The target was a bacterial ABC transporter substrate-binding protein.

Target sequence: MPLDVVSFKQISRILELTDSLGLNREWVEIPLSPESPGLVRKLANGKLEIIVDADQPFDDWLGSLPKHIQLAQET

Starting binder sequence: NELEKILKGYSEKEKKELRKNVLLFIWAYRRQRGRSSKKELKKMKESFIKENGPEAEEVFKIYFRYYEENQ

Structure prediction before any mutation:
């Protein structure tokens, strides 16, 4: 299910998840353009970039997001 | 005040939820404004209004003006 633009509800749900993991919202970036595939990475400035995956239903991707965040932070 | 008039028919729970979503949207909008195209921002704003109702846009305008004036 390709997304055209990340919606406000999707941003809210991602931030609820990152809050629950103890991440500071000011250090999380969520680009509005999904990619194929999505990506979670640590930027050079220390912020976590979360790019929504265009190739999965959002709920499925969100369920896997904690694992992707953990992997990105282990670098 | 303007907020009381706009939210006249809202319960206290609905008011709290709407304010929370408006403030989150302002935070998101300000961060994306320097990164995203105007088309992308417009679509995100449209989704916010659809999800929260037309009163949300008026509340956004009030709060957004305040934050822009006070940095």
């Amino acid at each position: 299910m390709p997304l055209d633009v990340v919606s406000f509800k999707q941003i809210s749900r991602i931030l609820e998840l990152t809050d629950s993991l103890g991440l500071n919202r000011e250090w999380v970036e969520i680009p509005l353009s999904p990619e194929s595939p999505g990506l979670v990475r640590k930027l050079a400035n220390g912020k976590l970039e979360i790019i929504v995956d265009a190739d999965q239903p959002f709920d499925d991707w969100l369920g896997s997001l904690p694992k992707h965040i953990q992997l990105a932070q282990e670098t | 005040n303007e907020l009381e008039k706009i939210l006249k028919g809202y319960s206290e729970k609905e008011k709290k939820e709407l304010r929370k979503n408006v403030l989150l949207f302002i935070w998101a909008y300000r961060r994306q404004r320097g990164r995203s195209s105007k088309k992308e921002l417009k679509k995100m704003k449209e989704s916010f209004i659809k999800e929260n109702g037309p009163e949300a846009e008026e509340v956004f305008k009030i709060y957004f003006r305040y934050y822009e004036e006070n940095q």

All structures and binding effects described here were predicted by computation, and none was measured in a laboratory.

Phe25Met was predicted to bind far better than the starting design and became the current lead. In the binder's second helix, both side chains packed against target Phe8, so the contacts alone did not explain the gain. Flexible methionine may have fitted around that ring more easily than a second rigid ring could.

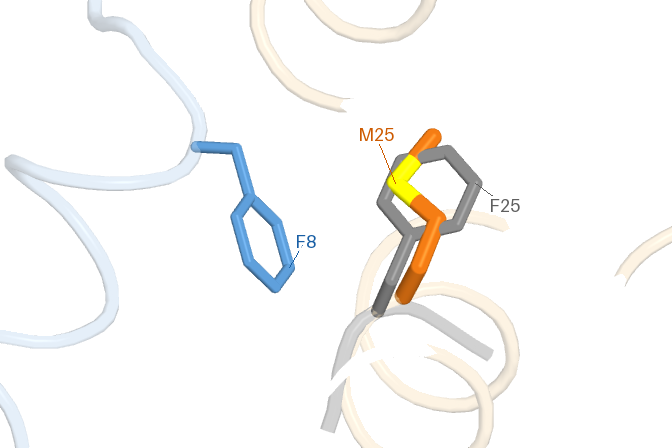
Close-up of Phe25Met beside target Phe8, with the old side chain in gray, the new one in orange and the target in blue. Dashes in these pictures mark polar contacts in a single prediction; the text counts only contacts that most of the models share.

Glu40Tyr/Ser47His was a far poorer predicted binder than the current lead. In the third helix, Glu40 had touched target Val5 and Leu32 and hydrogen-bonded to Ser33, while Ser47 had rested on target Ser7 and bonded to the Phe8 backbone. The variant could not be placed reliably on the target. Either bulky ring could have disrupted these polar contacts.

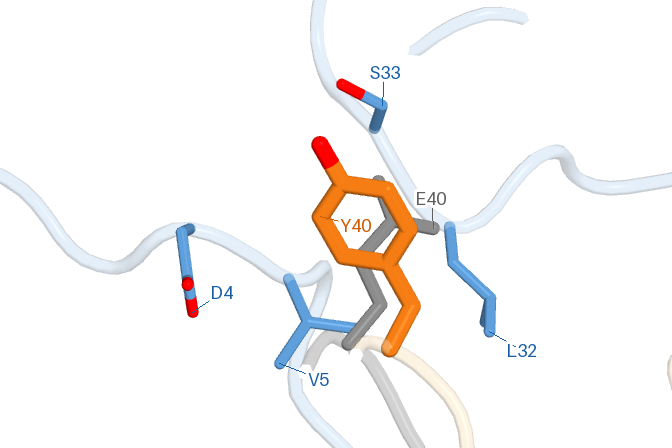
Glu40Tyr with target Asp4, Val5, Leu32 and Ser33.

Arg35Met was predicted to be deleterious and was dropped. From the loop between the second and third helices, Arg35 had formed a salt bridge with target Glu29 and lain against Pro31. Methionine kept only the proline contact, suggesting that the positive charge contributed something that packing could not replace.

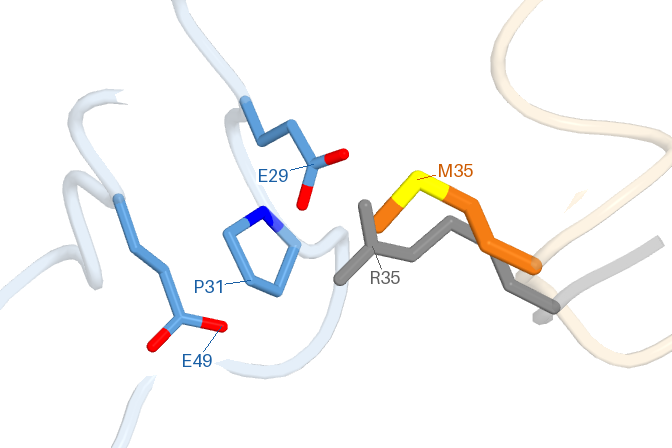
Arg35Met with target Glu29, Pro31 and Glu49.

With Arg31Tyr/Phe48His, the design was predicted to bind far worse. Arg31, in the second helix, had made salt bridges to target Glu26 and Glu29 and a hydrogen bond to the Val28 backbone, despite lying near the target's positive Lys47. Phe48, in the third helix, had packed against target Phe8. No dependable complex emerged, and the cause could have been the lost charge, the more polar ring at position 48, or both.

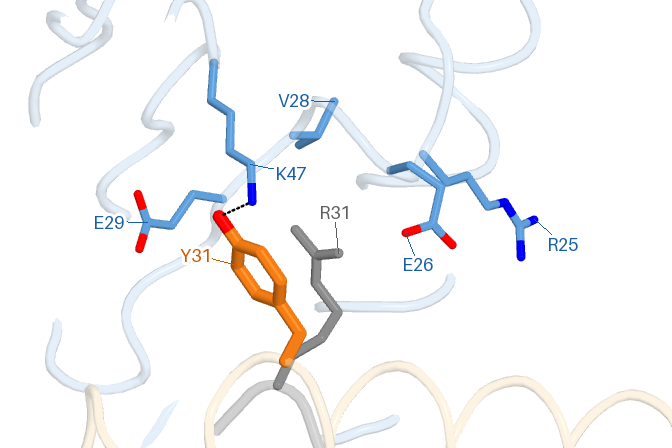
Arg31Tyr with target Glu26, Val28, Glu29 and Lys47.

Glu40Pro/Lys43Ser was predicted to be strongly deleterious. The edits removed the glutamate that bonded to target Ser33 and the lysine that paired with target Asp4, both of which also touched Val5. The binder's placement became uncertain. Proline may also have distorted the third helix, though the two effects were not separated.

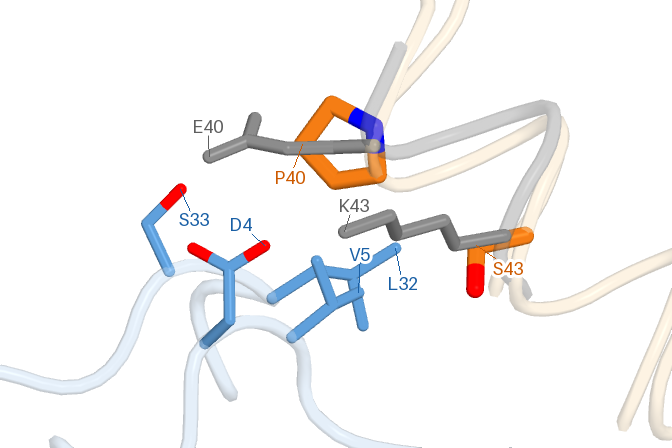
Glu40Pro/Lys43Ser with target Asp4, Val5, Leu32 and Ser33.

Arg31His gave a much poorer predicted binder. Histidine only grazed target Arg25, Glu26 and Val28, without arginine's salt bridges or backbone bond, and binder Trp27 lost its hydrogen bond to target Glu26. A shorter, mostly uncharged side chain seemed ill suited to this acidic loop.

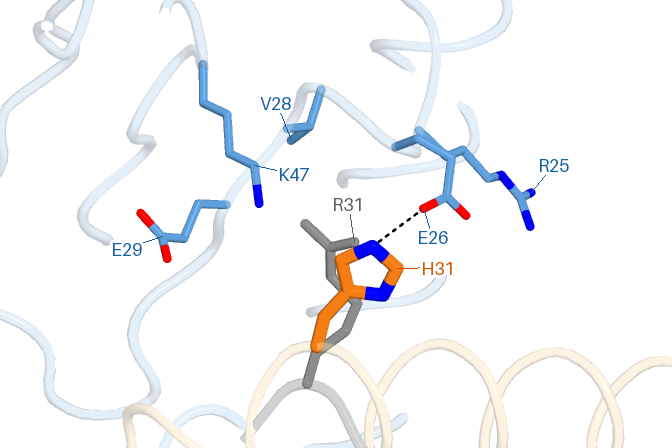
Arg31His with target Arg25, Glu26, Val28 and Glu29.

Leu24Asp/Ser36Val was predicted to bind worse. In the second helix, Asp24 kept leucine's contacts with target Phe8 and Ser12, reached Leu15, and added a hydrogen bond to Ser12 and a salt bridge to Arg25. In the binder's loop, Val36 settled against target Leu32, which serine had only brushed. Elsewhere, binder Lys20 bonded to target Ser12, and binder Trp27 reached target Ile11 and exchanged its bond to Glu26 for one to the Arg25 backbone. Binder Arg31 lost its bond to target Val28. The cost of partly burying aspartate beside hydrophobic residues may have outweighed the new contacts, but neither edit was tried alone.

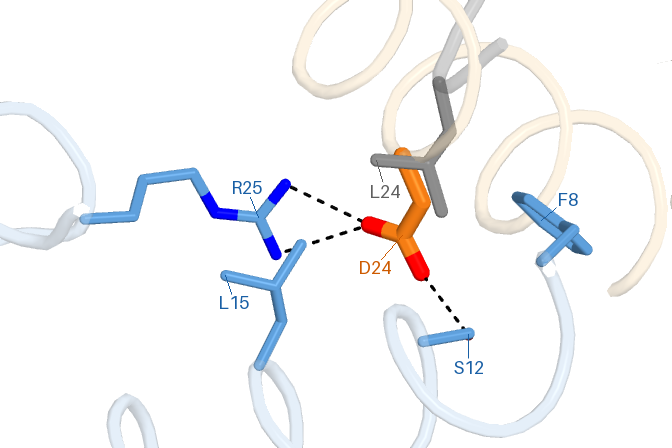
Leu24Asp with target Phe8, Ser12, Leu15 and Arg25.

Lys43Leu/Met44His, in the third helix, was a far poorer predicted binder. Leu43 touched target Leu3 and Val5 but gave up the salt bridge to Asp4. His44 retained methionine's contacts with target Ile11 and Leu32, adding Ser7, Phe8 and a hydrogen bond to the Val6 backbone. These additions apparently could not offset the lost charge pair, the polar ring in a hydrophobic site, or the two together.

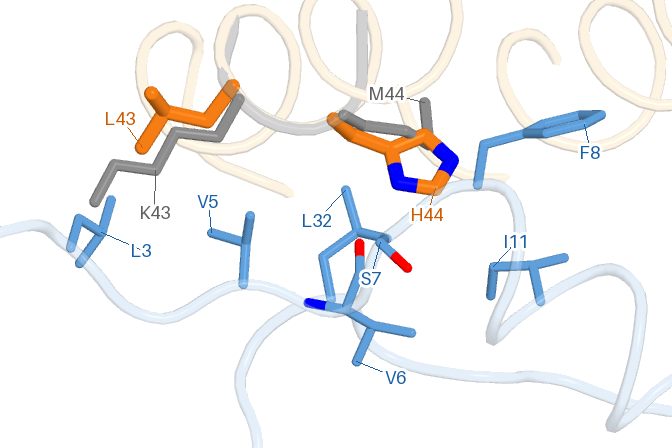
Lys43Leu/Met44His with target Leu3, Val5, Val6, Phe8, Ile11 and Leu32.

Glu51Arg was predicted to bind much worse. Further along the third helix, Glu51 had lain against target Lys9 and hydrogen-bonded to its backbone. Arginine left no trustworthy bound arrangement, plausibly because it brought a positive charge up to that lysine.

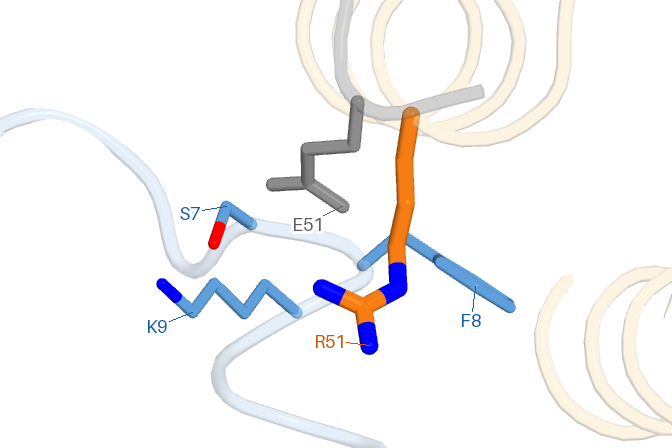
Glu51Arg with target Ser7, Phe8 and Lys9.

The second-helix edit Trp27Tyr was predicted to be deleterious. Tryptophan had packed against target Leu15 and Arg25 and hydrogen-bonded to Glu26. Tyrosine stayed on Arg25 and bonded to its backbone but lost the other contacts, suggesting that the larger ring was needed to span this surface.

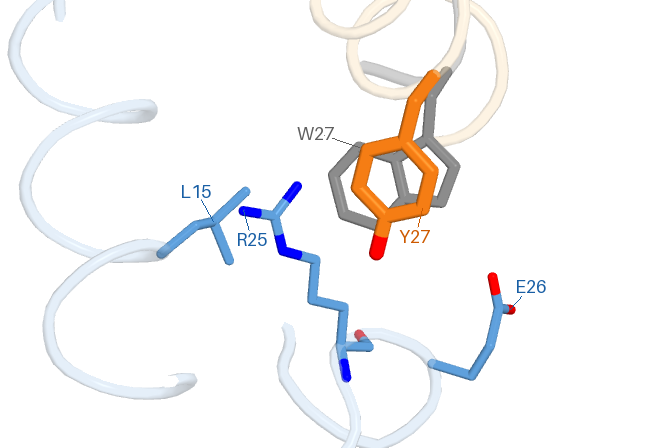
Trp27Tyr with target Leu15, Arg25 and Glu26.

Met44Leu was predicted to be beneficial and joined Phe25Met in the current lead. The side chain stayed against target Leu32 while trading Ile11 for Phe8, and binder Glu51 lost its bond to the target Lys9 backbone. Branched, nonpolar leucine may have filled this hydrophobic space more snugly, with less flexibility to lose.

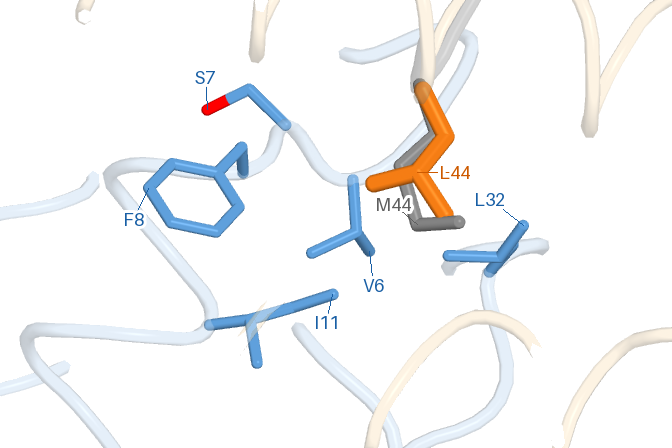
Met44Leu with target Phe8, Ile11 and Leu32.

Asn21Leu was predicted to be neutral and was not kept. Both residues touched target Phe8 from the second helix, and binder Glu51 regained its bond to the target Lys9 backbone. Neither that bond nor a more hydrophobic side chain here appeared to add much.

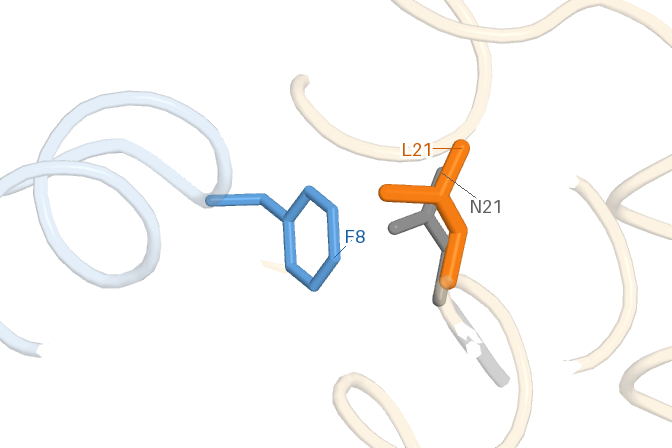
Asn21Leu beside target Phe8.

Leu44Lys made the design a far poorer predicted binder. Leucine had sat against target Phe8 and Leu32, whereas with lysine no reliable binding position was found. Burying a charge between those nonpolar side chains was probably too costly.

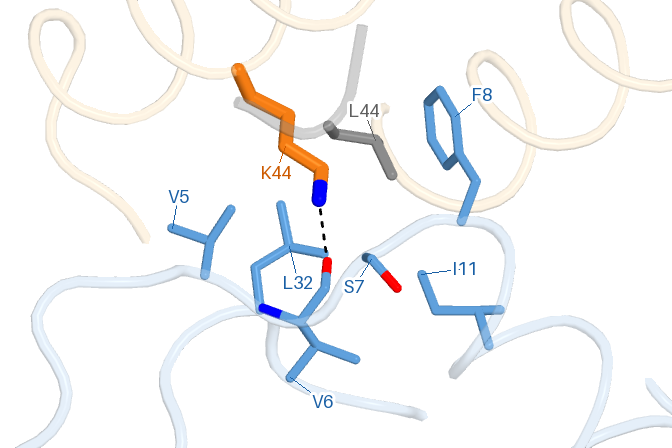
Leu44Lys with target Val5, Phe8, Ile11 and Leu32.

Glu51Lys was predicted to be strongly deleterious. Lysine touched target Phe8 and Lys9 just as glutamate had, so packing did not explain the drop. Taken with Glu51Arg, the result suggested repulsion from target Lys9.

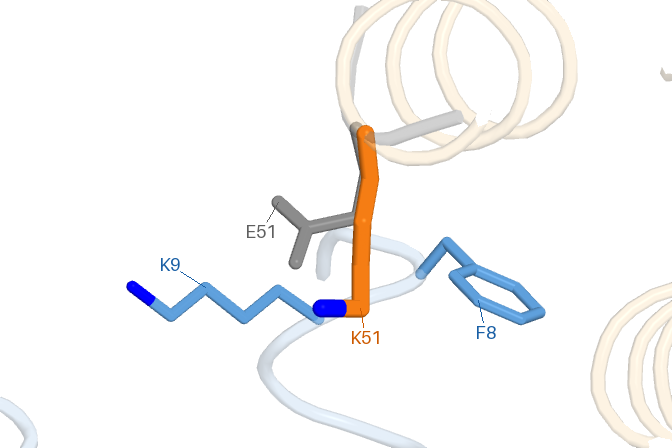
Glu51Lys with target Phe8 and Lys9.

Gln32Met was predicted to bind about as well as the current lead, which stayed unchanged. At this second-helix position, methionine kept the contact with target Leu32 but lost glutamine's hydrogen bond to the Ile30 backbone. That bond may have been worth little, or nonpolar packing may have compensated for it.

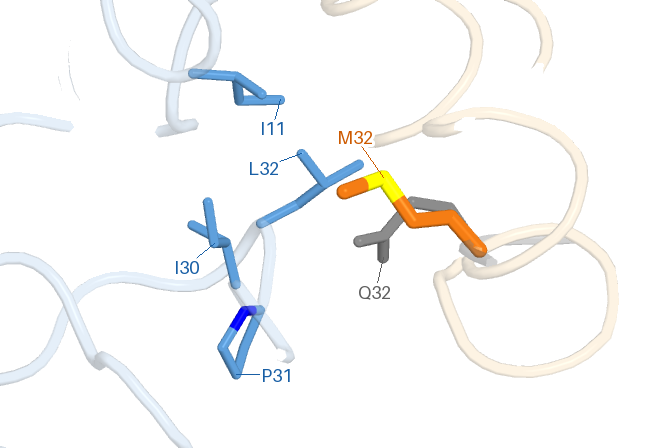
Gln32Met with target Ile11, Ile30, Pro31 and Leu32.

Arg31Leu was predicted to bind far worse. In the current lead, arginine formed a salt bridge with target Glu26. Leucine merely rested against target Glu29, although binder Leu24 gained a contact with target Leu15. As with histidine, losing a long, positive side chain near the acidic loop was the likely cause.

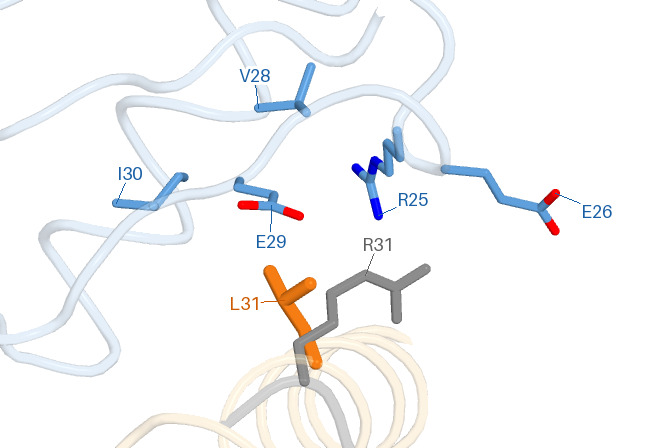
Arg31Leu with target Arg25, Glu26, Val28, Glu29 and Ile30.

Leu24Ile/Gln32Asn was a better predicted binder, and both edits entered the current lead. Ile24 kept the contacts with target Phe8 and Ser12 and added Leu15. Asn32 preserved the bond to the target Ile30 backbone and the packing against Leu32. Binder Trp27 also gained contacts with target Val28 and Ile30 and a hydrogen bond to the Arg25 backbone. The reshaped side chains may have let the second helix sit closer, but neither edit could be credited alone.

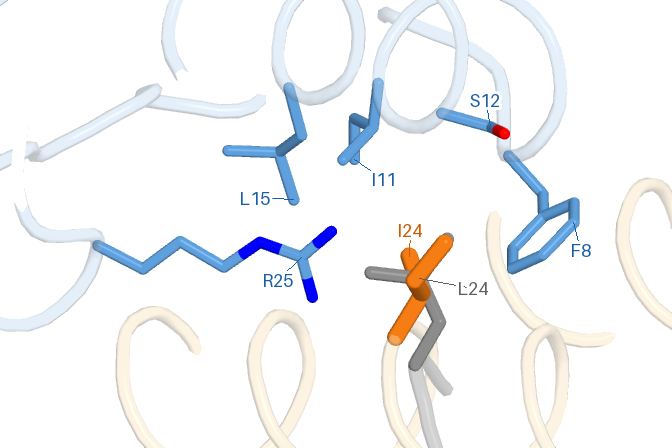
Leu24Ile with target Phe8, Ile11, Ser12, Leu15 and Arg25.

The best design overall carried Leu24Ile/Phe25Met/Gln32Asn/Met44Leu and was predicted to bind far better than the starting design.

Final binder sequence: NELEKILKGYSEKEKKELRKNVLIMIWAYRRNRGRSSKKELKKLKESFIKENGPEAEEVFKIYFRYYEENQ

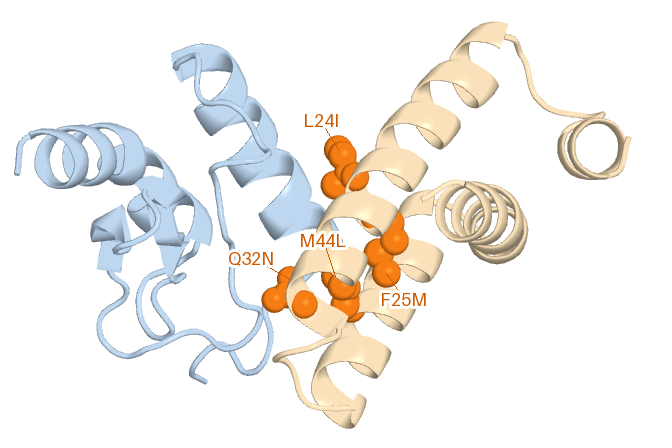
The whole final complex, with the target in pale blue, the binder in pale orange and the side chains that differ from the start as orange spheres.

The predictions favored well-fitted nonpolar side chains around target Phe8, Leu15 and Leu32. On the binder, that meant methionine over phenylalanine at 25, leucine at 44 and tryptophan over tyrosine at 27, with Phe48 retained against target Phe8. Isoleucine at 24 and asparagine at 32 were favored as a pair, while simply making position 21 or 32 more hydrophobic brought no gain.

Around this core, the predictions favored complementary charges: binder Arg31 and Arg35 near target Glu26 and Glu29, and binder Glu51 beside target Lys9. Every variant replacing Arg31 fared much worse, although it made no clear contact in the final complex. Binder Glu40, Lys43 and Ser47 also seemed worth keeping, but like Phe48 they were changed only in paired edits. The changes to avoid were a positive charge at 44 or 51, loss of either arginine and, less certainly, histidine at 44 or aspartate at 24, even where these added hydrogen bonds.